Designing a minibinder for the NAD binding domain of a 6-phosphogluconate dehydrogenase family protein

The target, from Mycobacteriales: MCVLGLGLIGGSIMRATAAAGREVFGYNRSVEGAHGARTEGFDASTDLSATLNRAADIEALIVLAVPMPALPNMLAHIRESAPTVR

The starting binder, 93 residues long: SSNKILIIVAFENSDKAKKSEIYDELKYGKEKFGVSDPLEVFKNKDSVIFVLKISKSDIDLASKIYSYLKSDPDFVDPDVTPSKELLDYIIKS

Folding the sequences together gives this model.
Amino acid sequence: MCVLGLGLIGGSIMRATAAAGREVFGYNRSVEGAHGARTEGFDASTDLSATLNRAADIEALIVLAVPMPALPNMLAHIRESAPTVR
Amino acid sequence: SSNKILIIVAFENSDKAKKSEIYDELKYGKEKFGVSDPLEVFKNKDSVIFVLKISKSDIDLASKIYSYLKSDPDFVDPDVTPSKELLDYIIKS
């Protein structure tokens, strides 16, 4: 599972997914948010393109948990990676 | 699961009529644009959380659904812990 946005909702999804024994990694725009997740032992990045490429390579479920104003930019990046049957 | 995305859309729980209108707007967008999977709704004390399941091939549809929602004056990104029911739904997806 690939979690985009590691706020209260996305962070809770990441923690619960890991606790259920599923592979999970995440993206957060802010360094503070990614660092917080990494200090808890989770795989988190501030590099959106690398995160989406990894999600495409392993066919991970993408979960968008970003604030609504950020949604158009996130969808645009996912669209660029949508033909990832590469 | 590899060809789908989940979009989490959250609103402040303002009143029952507005929650029904938001549900109908999301459902209309899904039906109008041929989204195969259902809209799921999860209620917390002070928020309503919608989960949209959309194919990666239908990303333009997600942008259109966003255009229905972004003009809603009651939109507030809630700072809430998601319910167990929401978490269980996401994990099973």
């Amino acid at each position: 599972m690939c979690v985009l946005g590691l706020g209260l909702i996305g962070g809770s999804i990441m923690r619960a997914t890991a606790a259920a024994g599923r592979e999970v990694f995440g993206y957060n725009r802010s360094v503070e948010g990614a660092h917080g997740a990494r200090t808890e032992g989770f795989d988190a990045s501030t590099d959106l393109s690398a995160t989406l490429n990894r999600a495409a390579d392993i066919e991970a479920l993408i979960v968008l948990a970003v604030p609504m104003p950020a949604l158009p930019n996130m969808l645009a990046h996912i669209r660029e990676s949508a033909p990832t049957v590469r | 699961s590899s060809n789908k995305i989940l979009i989490i859309v959250a609103f402040e729980n303002s009143d029952k009529a507005k929650k029904s209108e938001i549900y109908d707007e999301l459902k209309y967008g899904k039906e109008k644009f041929g989204v195969s999977d259902p809209l799921e709704v999860f209620k917390n004390k002070d928020s309503v959380i919608f989960v949209l399941k959309i194919s990666k091939s239908d990303i333009d549809l997600a942008s259109k659904i966003y255009s229905y929602l972004k003009s809603d004056p009651d939109f507030v990104d809630p700072d809430v812990t998601p319910s167990k029911e929401l978490l269980d739904y996401i994990i099973k997806s």

The site is largely hydrophobic. The target's strand from Ile62 to Leu64 pairs with the binder's first strand. One helical patch of the target presents Ile9, Ser12, Ile13 and Ala16, and another presents Met68, Leu71, Pro72, Leu75 and Ile78. All structures and binding effects here are predicted; none are measured. Each step mutates the parent, meaning the best design so far.

Is K4Q likely to make the binder stickier? Its Lys4, on the first strand, only grazes the target's Leu61 and Ile62. No, binding is likely unchanged, and the parent stays. Gln4 makes a backbone hydrogen bond to the target's Ile62, but such a bond needs no particular side chain.

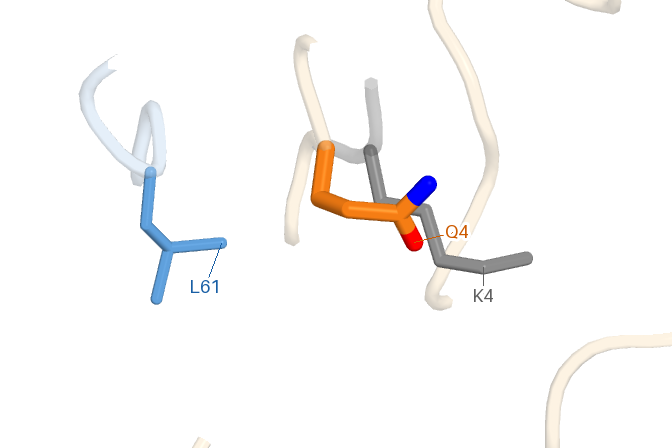
K4Q beside the target's Leu61, with the old side chain gray, the new one orange and target residues blue. In every panel, a dashed line is a polar contact in that particular model; a bond that most other predictions lack is treated as absent in the text.

Are I8S, D77P and P82T together expected to enhance or reduce affinity? The binder's Ile8 lies against target residues Val63 to Ala65, its Asp77 against Pro67, and its Pro82 against Ile9 and Ser12. They are expected to reduce it greatly, and are discarded. The binder cannot be placed reliably on the target. Disturbing three contact points may be too much, though no single mutation can be blamed.

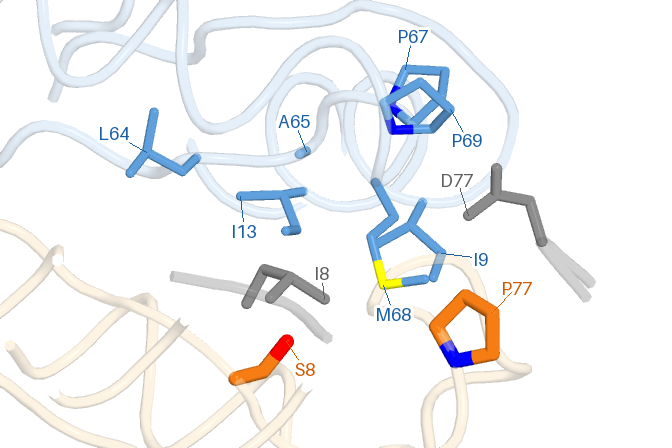
I8S and D77P, with target residues including Leu64, Ala65, Pro67 and Met68.

How does predicted affinity change with A62E, P82E and S93E? The binder's Ala62 rests on the target's Leu75, its Pro82 on Ile9 and Ser12, and its Ser93 brushes Arg22 and Leu61. Predicted affinity falls sharply, so the parent stays. Glu62 has no stable contact, while Glu82 and Glu93 only skim the target. Charges beside hydrophobic patches are a plausible cause, since they prefer to stay in water.

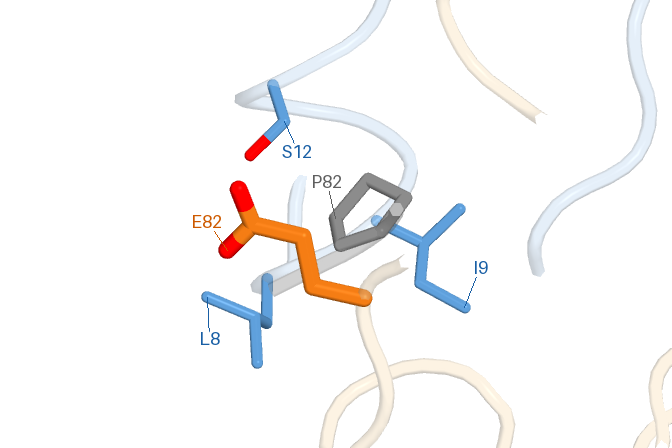
P82E near the target's Leu8, Ile9 and Ser12.

What verdict would you give K56L? The binder's Lys56 reaches from a loop to the target's Ile62. Neutral: predicted binding is flat, and lysine stays. Leu56 makes only glancing contact with the target's Ile78 and Thr84, so its hydrophobicity apparently finds little use.

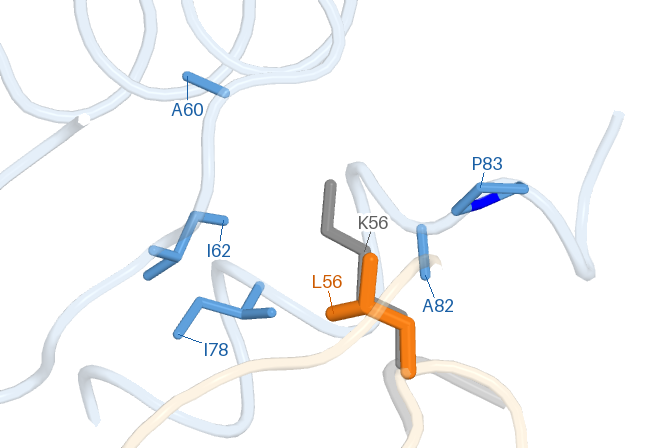
K56L, with target residues including Ile62 and Ile78.

Would you expect I91T to help the binder engage? Its Ile91, on the last helix, touches the target's Ala16 and Thr17 and hydrogen-bonds through its backbone to Arg22. No, predicted engagement seems unaffected, and the parent stays. Thr91 keeps all these contacts, suggesting that a smaller branched side chain suffices.

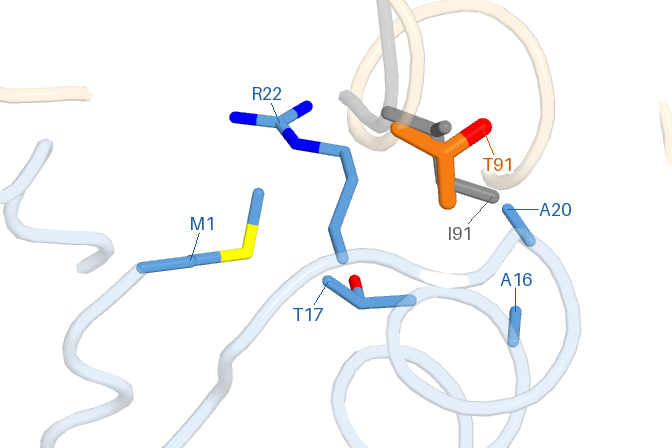
I91T beside the target's Ala16, Thr17 and Arg22.

Are N3Q, S63Y and I91V likely to make the binder stickier? Its Asn3 has no stable contact, its Ser63 grazes the target's Leu75 and Arg79, and its Ile91 sits on Ala16 and Thr17. Yes, likely stickier, and all three enter the new parent. The binder's Gln3 hydrogen-bonds to the target backbone at Ala55 and Ala60 and lies against Glu59 and Ile62. Its Tyr63 covers the target's Leu75 and hydrogen-bonds to the Ala76 backbone, while its Val91 keeps the old contacts. Longer reach at positions 3 and 63 may explain the gain, but this step cannot divide the credit.

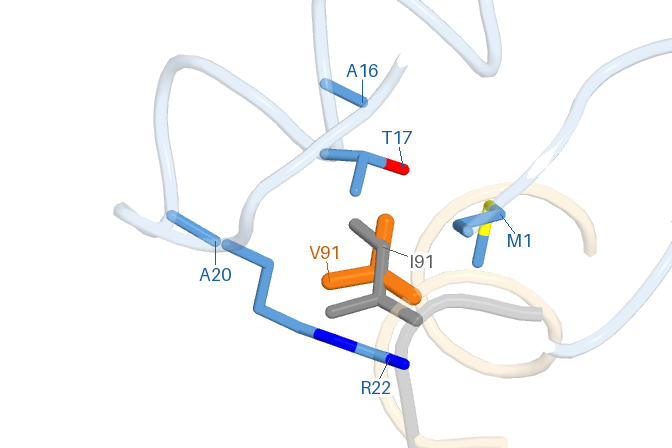
I91V beside the target's Ala16, Thr17 and Arg22.

Is S14D expected to enhance or reduce affinity? Ser14, on the binder's first helix, has no lasting contact with the target. It is expected to enhance affinity, and Asp14 is carried into the new parent. The aspartate has no lasting contact either, so the interface does not explain the gain.

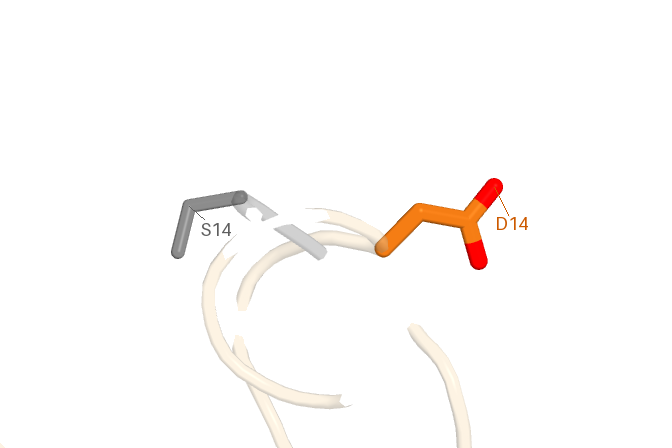
S14D, with the old binder laid onto the new pose and no target residue near enough to draw.

What happens to predicted affinity with K53H? Lys53, on the binder's third strand, lightly touches the target's Leu61. Predicted affinity falls, and lysine stays. His53 loses that touch, perhaps through shorter reach, though so faint a contact is a weak explanation.

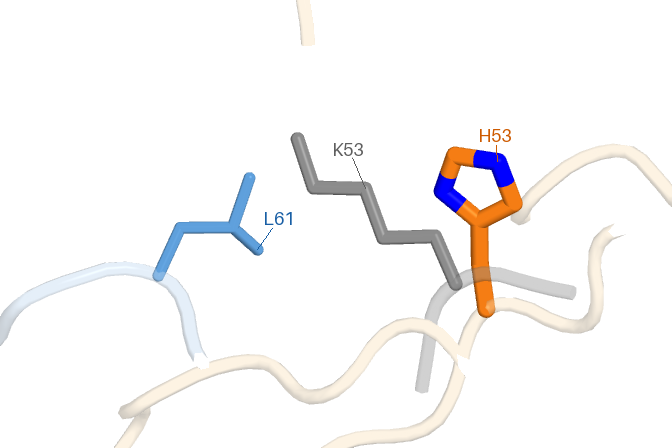
K53H near the target's Leu61.

What is your verdict on F11Y, F33H and T81P? Neither binder phenylalanine holds a contact with the target, and its Thr81 brushes the target's Leu8. Unfavourable: predicted binding goes down, and the set is dropped. Pro81 now sits against that leucine, while Tyr11 and His33 remain out of contact. The cost could lie in the binder's own fold, but the contacts do not settle it.

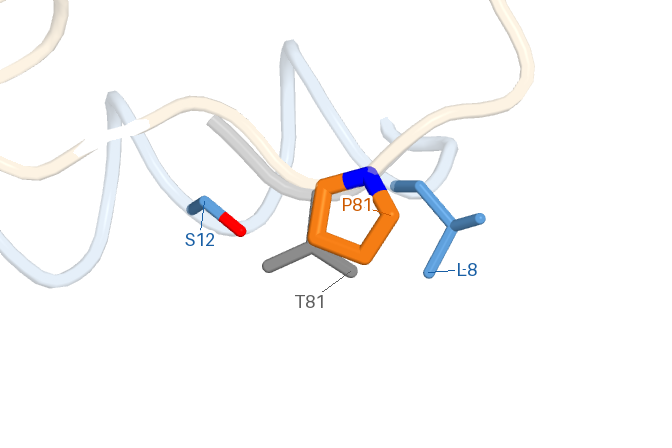
T81P near the target's Leu8 and Ser12.

Would you expect S1K, I5V and F75V to help engagement? The binder's Ser1 grazes the target's Glu59, its Ile5 rests on Leu64, and its Phe75 on Met68. No, they should hinder it in the model, so the parent stays. Lys1 still only grazes, Val5 touches the target's Ile62, Leu64 and Ile78, and Val75 keeps Met68. However, the binder's Lys56 and Asp77 lose hydrogen bonds to the target backbone. The smaller valines may fill the interface less well, though neither is tested alone.

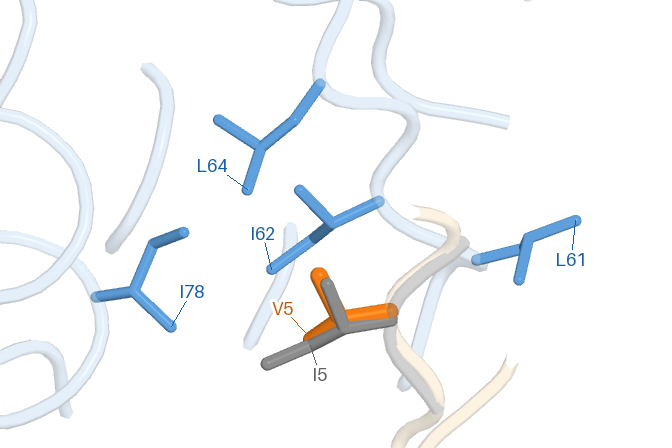
I5V among the target's Leu61, Ile62, Leu64 and Ile78.

Is T81F likely to make the binder stickier? Its Thr81 sits in a loop, just touching the target's Leu8. No, binding is likely unchanged, and threonine stays. Phe81 does lie against the leucine, but covering it seems to add little.

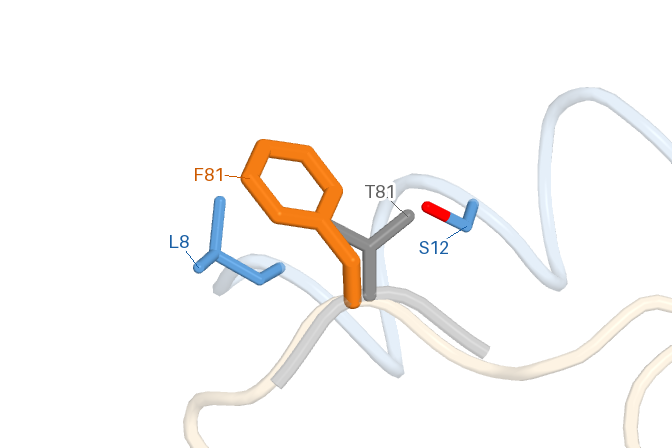
T81F near the target's Leu8 and Ser12.

Is A62K expected to enhance or reduce affinity? The binder's Ala62, on its fourth helix, meets the target's Leu75. It is expected to reduce affinity, and alanine stays. Lys62 finds no stable partner, and the binder's neighbouring Tyr63 loses its hold on the target's Leu75 and Ala76. As with glutamate earlier, a long charged side chain probably suits this hydrophobic spot poorly.

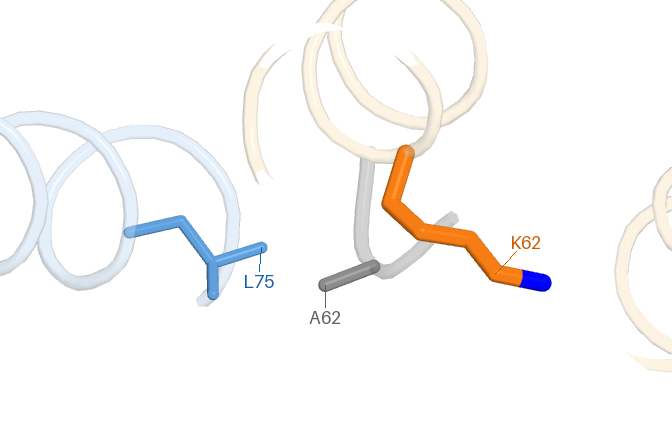
A62K beside the target's Leu75.

How does predicted affinity respond to Q3N? The binder's Gln3 hydrogen-bonds to the target backbone at Ala55 and Ala60 and touches Glu59 and Ile62. Predicted affinity falls, so glutamine stays. Asn3 keeps only the contact with the target's Glu59. It carries the same amide on a chain one carbon shorter, so reach probably matters. This reversal supports a share for Gln3 in the earlier three-mutation gain.

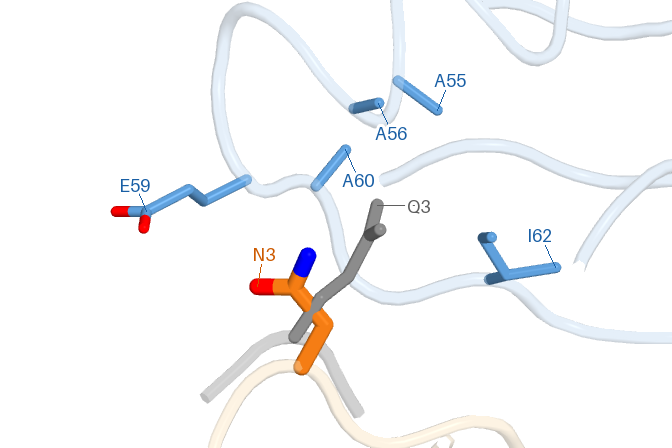
Q3N, with the target's Ala55, Ala56, Glu59, Ala60 and Ile62.

What verdict would you give K92Y? Lys92, near the binder's end, skims the target's Arg22. Neutral: predicted binding is flat, and the parent stays. Tyr92 lies against the arginine, but this contact at the rim apparently contributes little.

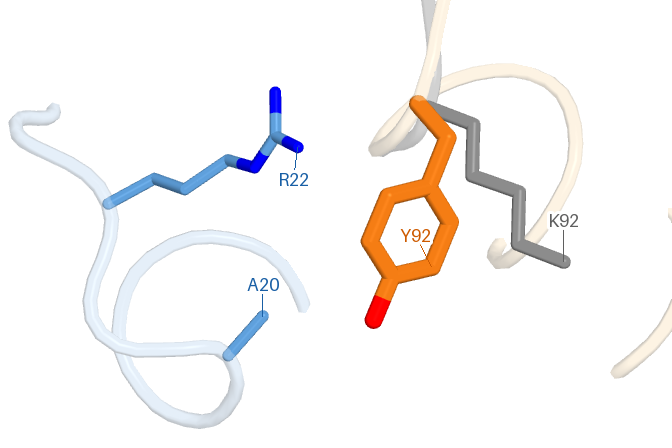
K92Y near the target's Ala20 and Arg22.

Would you expect D77P alone to help engagement? The binder's Asp77 touches the target's Pro67 and Met68 and hydrogen-bonds to the Met68 backbone. No, it should hinder predicted engagement, and aspartate stays. Pro77 holds none of these contacts, probably because it lacks a polar side chain and constrains the loop. It may also have contributed to the large loss in the second step.

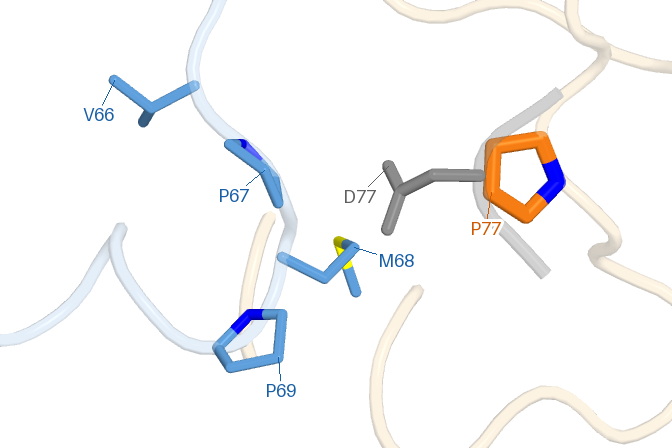
D77P beside the target's Val66, Pro67, Met68 and Pro69.

Are S1Y, Y66F and P82G likely to make the binder stickier? Its Ser1 grazes the target's Glu59, its Tyr66 covers Met68, Leu71 and Pro72, and its Pro82 meets Ile9 and Ser12. No, likely far less sticky, and the set is dropped. Tyr1 still only grazes and Phe66 keeps the tyrosine's contacts, but Gly82 merely brushes the target's Ile9. The binder's Tyr63 also slips from the target's Leu75 and Ala76 to Pro72. Losing proline's rigid ring is a plausible cause, although the mutations are not separated.

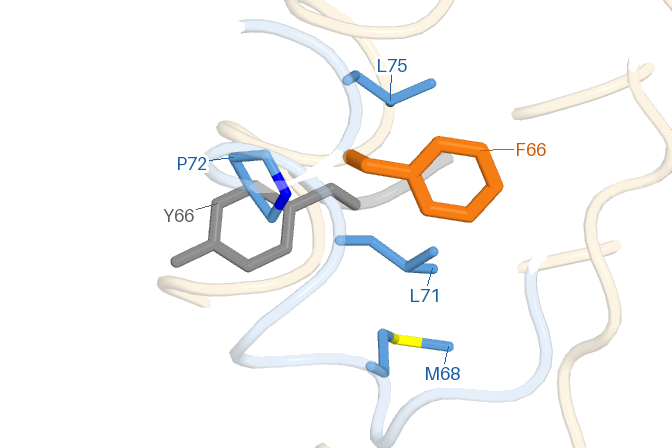
Y66F among the target's Met68, Leu71, Pro72 and Leu75.

The best design overall carries N3Q, S14D, S63Y and I91V. It is predicted to bind better than the start, with a confidently modelled interface.

Its sequence: SSQKILIIVAFENDDKAKKSEIYDELKYGKEKFGVSDPLEVFKNKDSVIFVLKISKSDIDLAYKIYSYLKSDPDFVDPDVTPSKELLDYIVKS

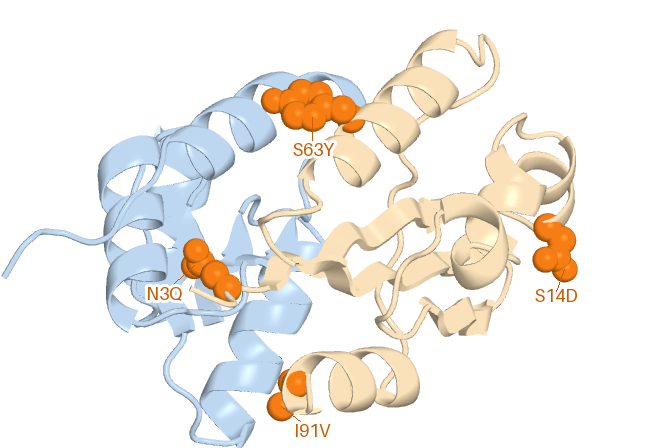
The final complex, with the target pale blue, the binder pale orange and side chains that differ from the start as orange spheres.

For this target, the predictions favor a binder strand paired with the target's Ile62 and Leu64, flanked by hydrophobic packing. The binder's Ile59, Ala62, Tyr63, Tyr66 and Phe75 cover the target's Met68 to Arg79 region, and its Pro82, Leu87, Ile90 and Val91 cover Ile9 to Thr17. Single mutations support glutamine at binder position 3 and aspartate at 77, both reaching the target backbone, along with alanine at 62, lysine at 53 and, for unexplained reasons, aspartate at 14.

The predictions disfavor a long charged side chain at binder position 62, proline at 77 and a shorter amide at 3. They also caution against replacing Pro82: every design that does so suffers a large predicted loss, though always alongside other mutations. Binder positions 4, 56, 81, 91 and 92 tolerate the single changes tried, and extra aromatic contact at 81 or 92 brings no predicted gain.